The target is a bacterial Activator of Hsp90 ATPase homologue 1/2-like C-terminal domain-containing protein.

Target sequence: MTASSPGTVRLHRVLRAPAERIYRAFLDGDAMAKWLPPHGFTGKVHEMDARVGGVYRMSFTNFGTGSSHAFGGTFLELIPNEKLRYNDRFDDPNLPGVMETTVTLKPVMTGTEVHIEQSGIPAAIPVEFCYLGWQESLQLLAQLVEPNIPDNV

Starting nanobody sequence: EVQLVESGGGLVKPGGSLRLSCAASGFTDSGVAMAWFRQAPGKEREFVSAISWRGITHYADSVKGRFTISRDNAKNSLYLQMNSLRAEDTAVYYCAAAKMLGNKPGKFYWGQGTLVTVSS

Modelled complex:
Amino acid sequence: MTASSPGTVRLHRVLRAPAERIYRAFLDGDAMAKWLPPHGFTGKVHEMDARVGGVYRMSFTNFGTGSSHAFGGTFLELIPNEKLRYNDRFDDPNLPGVMETTVTLKPVMTGTEVHIEQSGIPAAIPVEFCYLGWQESLQLLAQLVEPNIPDNV
Amino acid sequence: EVQLVESGGGLVKPGGSLRLSCAASGFTDSGVAMAWFRQAPGKEREFVSAISWRGITHYADSVKGRFTISRDNAKNSLYLQMNSLRAEDTAVYYCAAAKMLGNKPGKFYWGQGTLVTVSS
């Protein structure tokens, strides 16, 4: 046990959407391409096999420079509308190695409580940056899943 | 080459104010998150505050309400406005930056630090 142990970040947020919609947003390639890329990047999903043991591959492309960052991982646990767990790593060896994300969804009065745990953060990286990154990602996820836009009006 | 250069440190009396700056250069991508950390003599480096490219902020409990983080993306600069300073705020303050790829951490950088001394 030392300061060199991998870091873990935990956070939660209530989203005003049903758990089904949030769960689907983590496993739908078109949805992931919309909410996951950072500001200034486009996203592309190259593979999405949404089952335990299935793999996914995605890339983020800097819109201004054209530089691209590919990554992928494996789904480790999928409980419909309740939980998903997956890992990922970048293809570029100069970027951090394998990290694991667990998402837990709990229906509440005003929507769904989304719990995020990201582990395996390299010890040299302050976990507070991962916390900020998730706060931004969850804002974009909320913009995707919270609107109720009826087709028949 | 990425460089982070802090300035604005100095000696200030308890209850006073000070504004730190950090000039960043050598970044080629948008999406850089920035933060302040501090290290008092004989203590471990601790988190003070962070700000995302889009302006989402996070503060350590010990500084909430007294410190304000801000950034100017056009100048690639980071600021820390420190009000109501206390003796326990005495530390070397470090600027830090991370190339975040969404919720995935990228490469991380430290500045060299600027000394803030709060003393009568």

Every structure and binding outcome here comes from computation rather than experiment.

## Variant 1: S52K+A96Y+F108I

Checked in silico, S52K+A96Y+F108I looks like a downgrade from the starting design, which remains the reference (the best design so far). In CDR2, K52 loses serine's hydrogen bond to target E136. In CDR3, both replacements leave target F129: Y96 reaches target A124 and P126, and I108 meets target L95. The pose shifts, possibly because tyrosine does not fit where alanine did.

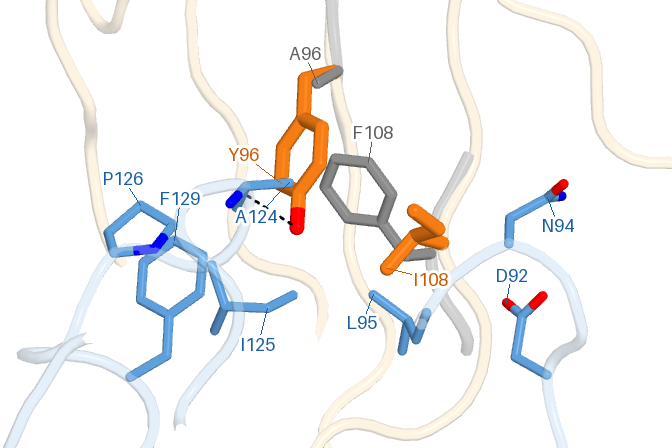
F108I and A96Y near target L95, A124, P126 and F129, with the old binder laid onto the new pose, old side chains gray, new ones orange and target residues blue. Each close-up shows one of several predicted models, with close polar atoms joined by dashes; the text goes by what most predictions agree on, which may be fewer bonds.

## Variant 2: D29N+S52N+I56K

For D29N+S52N+I56K, predicted binding is far lower. N29 in CDR1 loses the hydrogen bond to target N62, and N52 loses the one to target E136. The binder's I56 lies along Q135, E136 and Q139 of a target helix, whereas K56 keeps only Q135. Loosening CDR2 from this helix may explain much of the drop.

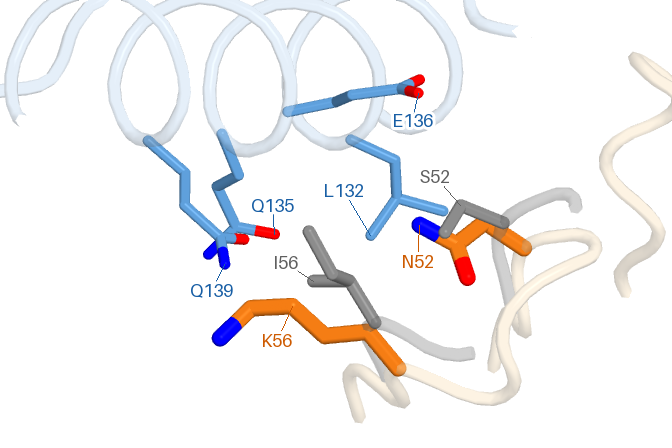
I56K and S52N beside target L132, Q135, E136 and Q139.

## Variant 3: N103Q

With N103Q, the modelled association seems to hold, and the reference stays. The longer amide in CDR3 keeps the backbone hydrogen bond to target Q118 and the contact with target W134. It trades a hydrogen bond to target S137 for packing against target L36, apparently an even exchange.

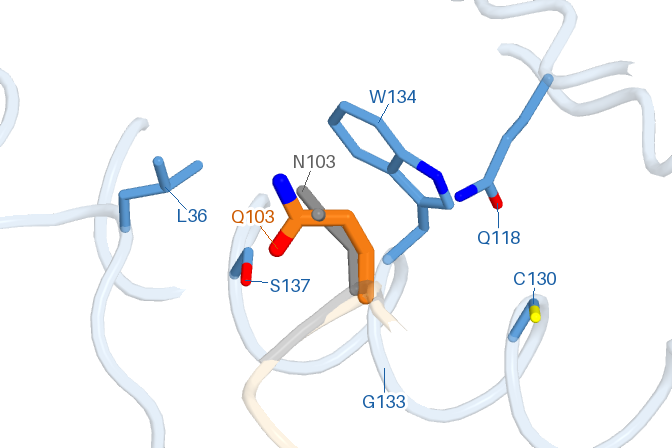
N103Q among target L36, Q118, W134 and S137.

## Variant 4: S30E+I56P+P105L

Computationally, S30E+I56P+P105L binds less well than the reference. E30 gains a hydrogen bond to target N62, but P56 gives up isoleucine's contacts along the target helix. In CDR3, L105 retains target I125 and C130 while losing M99. The lost packing plausibly outweighs the new polar contact.

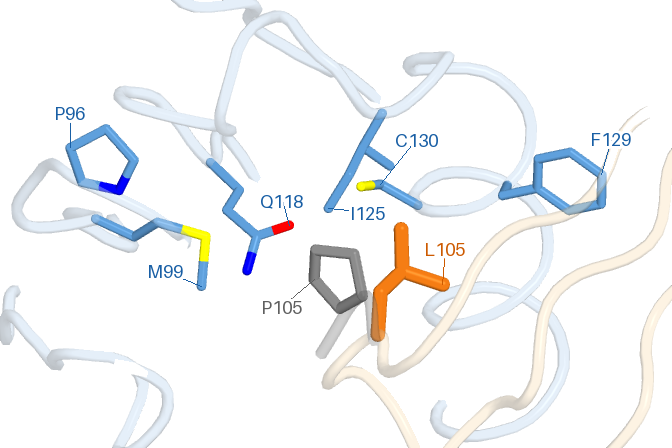
P105L near target M99, I125 and C130.

## Variant 5: D29T+I56H+T57I

In silico, D29T+I56H+T57I looks like a step down. T29 loses the bond to target N62, and I57 finds no lasting partner. H56 hydrogen-bonds to target E136 but lacks isoleucine's broader packing, which again suggests that a polar contact is a poor substitute.

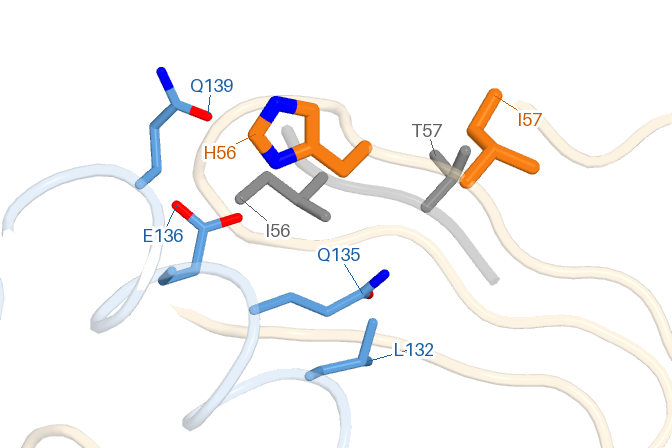
I56H and T57I beside target L132, Q135, E136 and Q139.

## Variant 6: I51G

For I51G, predicted binding is steady, and the reference is unchanged. Isoleucine and glycine both only graze target L132, so this CDR2 side chain seems to contribute little to the interface.

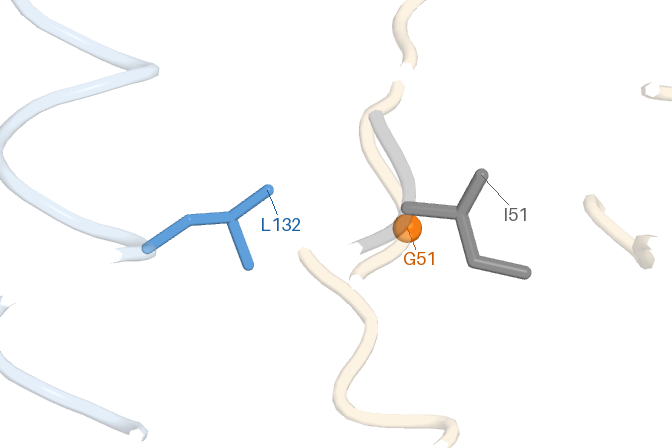
I51G near target L132.

## Variant 7: G106E

With G106E, the modelled association seems to improve, and this variant becomes the reference. Glycine at this CDR3 position merely brushes target L95 and I125. Glutamate rests against L95 and hydrogen-bonds to target H69. Its methylene groups and terminal carboxylate suit such mixed surroundings, and either contact could supply the gain.

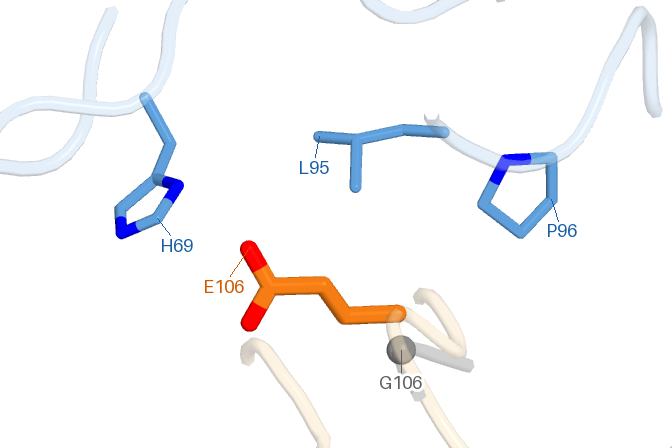
G106E with target H69, L95 and P96.

## Variant 8: S52I+L101G+K104P

The binder carrying S52I+L101G+K104P is computed to bind less well than the reference. I52 cannot keep serine's hydrogen bond to target E136. In CDR3, L101G removes a leucine from an aromatic patch formed by target F41, F60, H69 and F90. P104 finds hydrophobic partners but loses lysine's salt bridge to target D88. The pose also shifts, making the causes hard to separate.

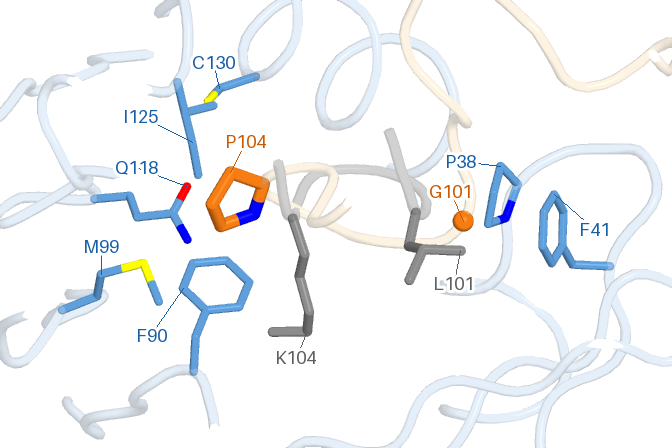
K104P and L101G near target F41, F90, M99, I125 and C130.

## Variant 9: I51M+R54H+K104I

Checked in silico, I51M+R54H+K104I looks like a downgrade. M51 stays peripheral, and H54 in CDR2 touches target H39 as arginine does. I104 exchanges target F71 and D88 for F90 and M99, while the binder's neighbouring N103 loses its hydrogen bonds to target Q118 and S137. That disturbance of the loop may matter more than the missing salt bridge.

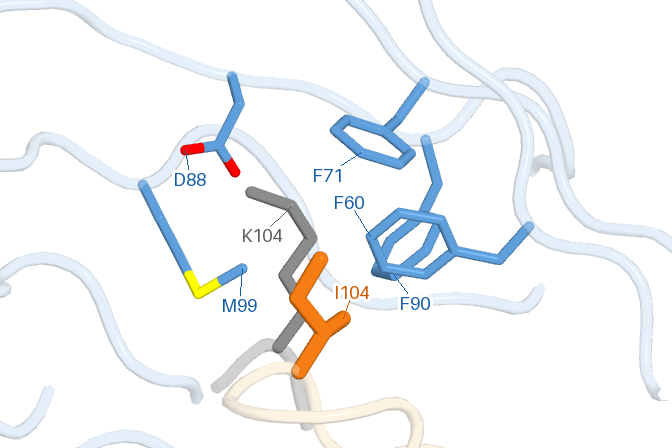
K104I among target F71, D88, F90 and M99.

## Variant 10: D29T+R54T+E106H

For D29T+R54T+E106H, predicted binding is about level, so the reference stays. T29 loses the hydrogen bond to target N62, while T54 gains one to target E136. H106 lies against target H69 and L95 without glutamate's hydrogen bond. The effects may cancel, or each may be small.

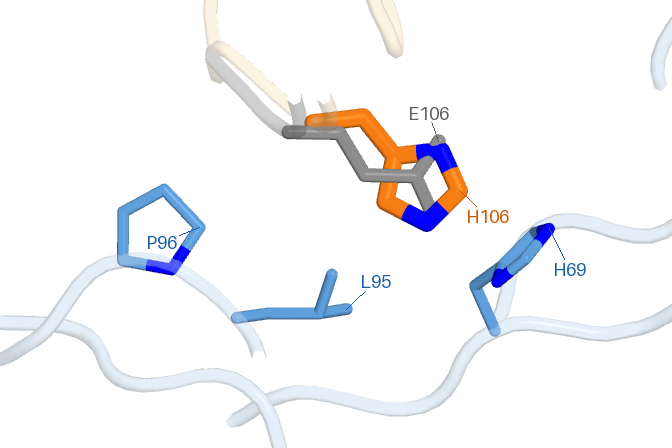
E106H beside target H69, L95 and P96.

## Variant 11: R54G+F108A

With R54G+F108A, the computed association seems to improve, and both replacements join G106E in the reference. G54 gives up target H39, and A108 touches target I125 instead of P126 and F129. The binder's framework F37 gains target E128 and its N103 gains target G133, although E106 loses its bond to target H69. Less bulk may let the binder settle better, but neither replacement can be credited alone.

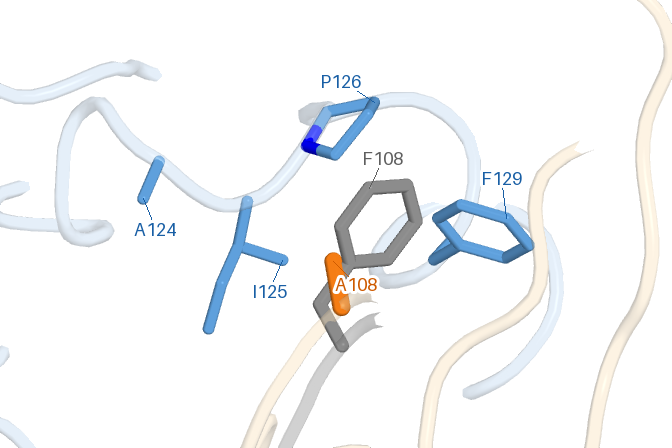
F108A near target I125, P126 and F129.

## Variant 12: A98Y

Computationally, A98Y binds far less well than the reference. Both side chains at this CDR3 position touch target F129. Elsewhere, binder F37 moves from target E128 to F129, and binder M100 loses target C130. These modest changes do not explain so large a drop, though crowding around F129 is a reasonable guess.

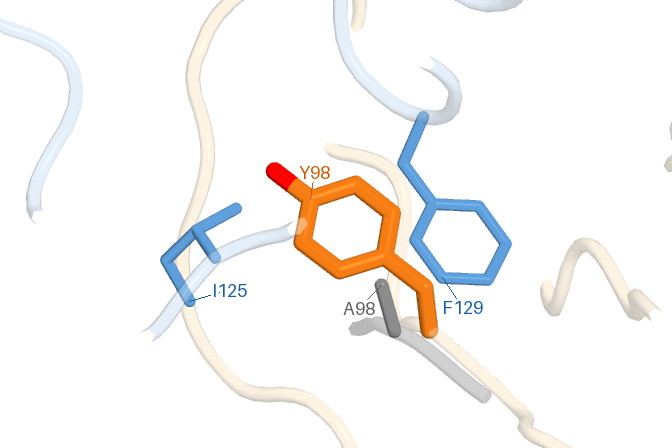
A98Y beside target I125 and F129.

## Variant 13: H58W+L101G+E106Y

In silico, H58W+L101G+E106Y looks like a step down. W58 in CDR2 adds target E128, and Y106 adds target P96. However, G101 again vacates the aromatic patch, binder N103 loses its backbone bond to target Q118, and binder P105 loses target M99. The larger rings apparently cannot compensate for a loosened CDR3.

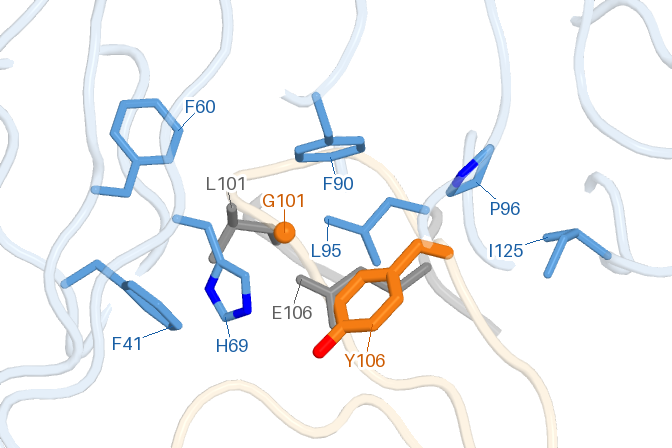
E106Y and L101G among target F41, F60, H69, F90, L95 and P96.

## Variant 14: G54H+G102W+K104F

For G54H+G102W+K104F, predicted binding is far lower. H54 gains contacts with target H39 and E136, and W102 with target L36 and W134. F104 keeps target F71 but loses F90 and D88. Binder N103 and P105 again lose their links to target Q118 and M99, suggesting that the added bulk distorts CDR3.

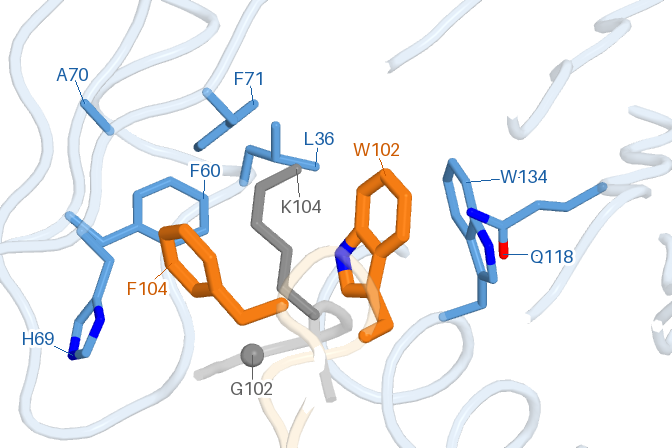
K104F and G102W near target L36, F71, Q118 and W134, with the old binder laid onto the new pose.

## Variant 15: K104I

With K104I alone, the modelled association seems to hold, and the reference keeps lysine. Isoleucine preserves the contacts with target F71 and F90 without the salt bridge to D88. Lysine's hydrocarbon stem may therefore matter more than its charge, and the lost charge alone is unlikely to explain variant 9.

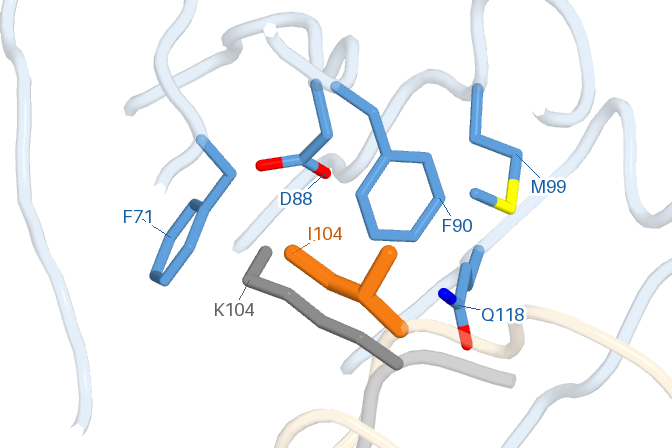
K104I with target F71, D88 and F90.

## Variant 16: T57S+H58I

Computationally, T57S+H58I binds comparably to the reference and is not carried forward. S57 makes no persistent contact, while I58 keeps target Y131 and adds L132. An aliphatic side chain seems to serve as well as histidine against this part of the helix.

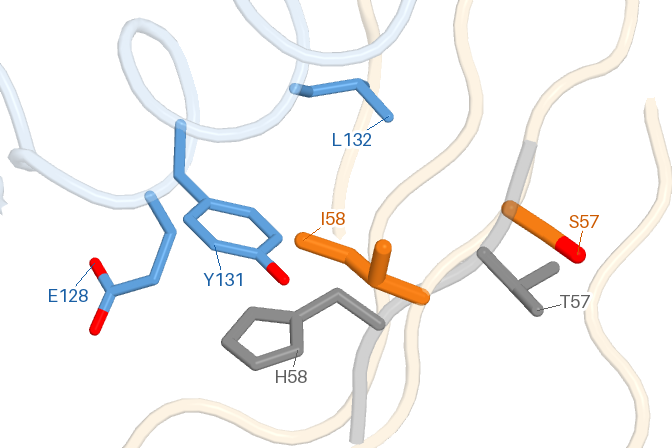
H58I and T57S near target E128, Y131 and L132.

## Variant 17: G31N+A33T+E106I

Checked in silico, G31N+A33T+E106I looks like an upgrade and becomes the reference. In CDR1, N31 hydrogen-bonds to the backbone of target H39, T33 adds target L132 while keeping F129, and the unchanged D29 gains hydrogen bonds to target N62 and H69. I106 keeps target F90, a suitable hydrophobic partner, but loses L95. A better-engaged CDR1 is a plausible cause, though no replacement is isolated.

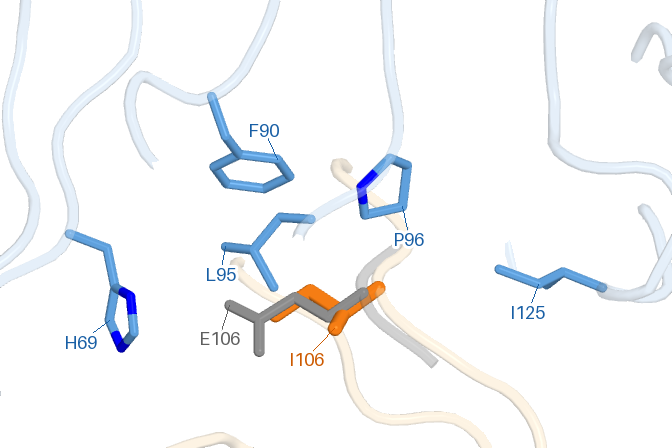
E106I near target H69, F90 and L95.

## Variant 18: A96W+A108M

For A96W+A108M, predicted binding is lower, and the reference stays. W96 adds target P126, and M108 adds target P126 and F129. Meanwhile, binder D29 loses its hydrogen bonds and binder S52 loses target L132. Extra bulk here may ease the other loops away from the target.

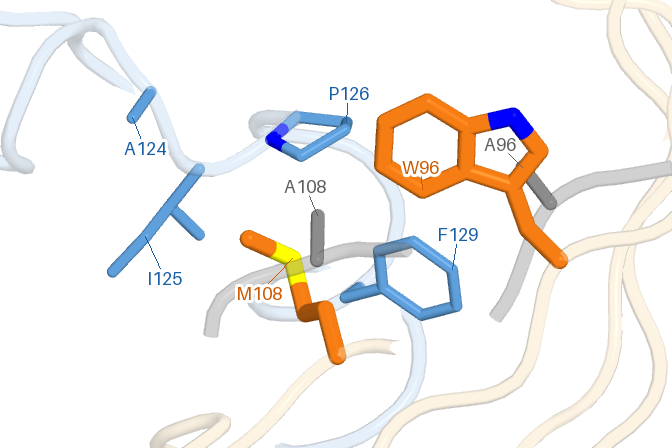
A108M and A96W beside target I125, P126 and F129.

## The resulting design

The best design overall is variant 17, which carries G31N+A33T+R54G+G106I+F108A relative to the start and is predicted to bind far better, with a confidently modelled interface.

Final sequence: EVQLVESGGGLVKPGGSLRLSCAASGFTDSNVTMAWFRQAPGKEREFVSAISWGGITHYADSVKGRFTISRDNAKNSLYLQMNSLRAEDTAVYYCAAAKMLGNKPIKAYWGQGTLVTVSS

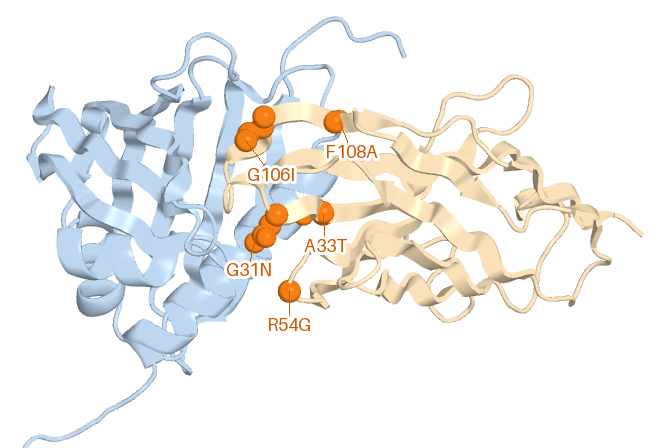
The whole final complex, with the target pale blue, the binder pale orange and side chains that differ from the start as orange spheres.

## What this target wants from a binder

The predictions favor small binder side chains around target F129 and the adjoining I125 and P126: alanine at 96, 98 and 108, with room for threonine at 33. The clearest warning against bulk is A98Y, since the evidence at 96 and 108 comes from combined replacements.

In the middle of CDR3, they favor L101 against the target's aromatic patch, P105 against target M99, I125 and C130, and a loop shape that preserves the backbone bond from position 103 to target Q118. Asparagine or glutamine serves at 103, and lysine or isoleucine can serve at 104. Position 106 does better with a side chain reaching target L95 or F90 than with glycine.

Along the target helix, the favored designs keep binder S52 for its hydrogen bond to target E136, and I56 for packing. Every variant replacing either fares worse, although always with other changes. Binder positions 51, 57 and 58 appear more tolerant, and 54 needs no side chain. In CDR1, the best design uses polar D29 and N31 to reach target N62, H69 and the H39 backbone.

Above all, the predictions argue against emptying the aromatic patch, or adding large rings that gain local contacts at the expense of those elsewhere.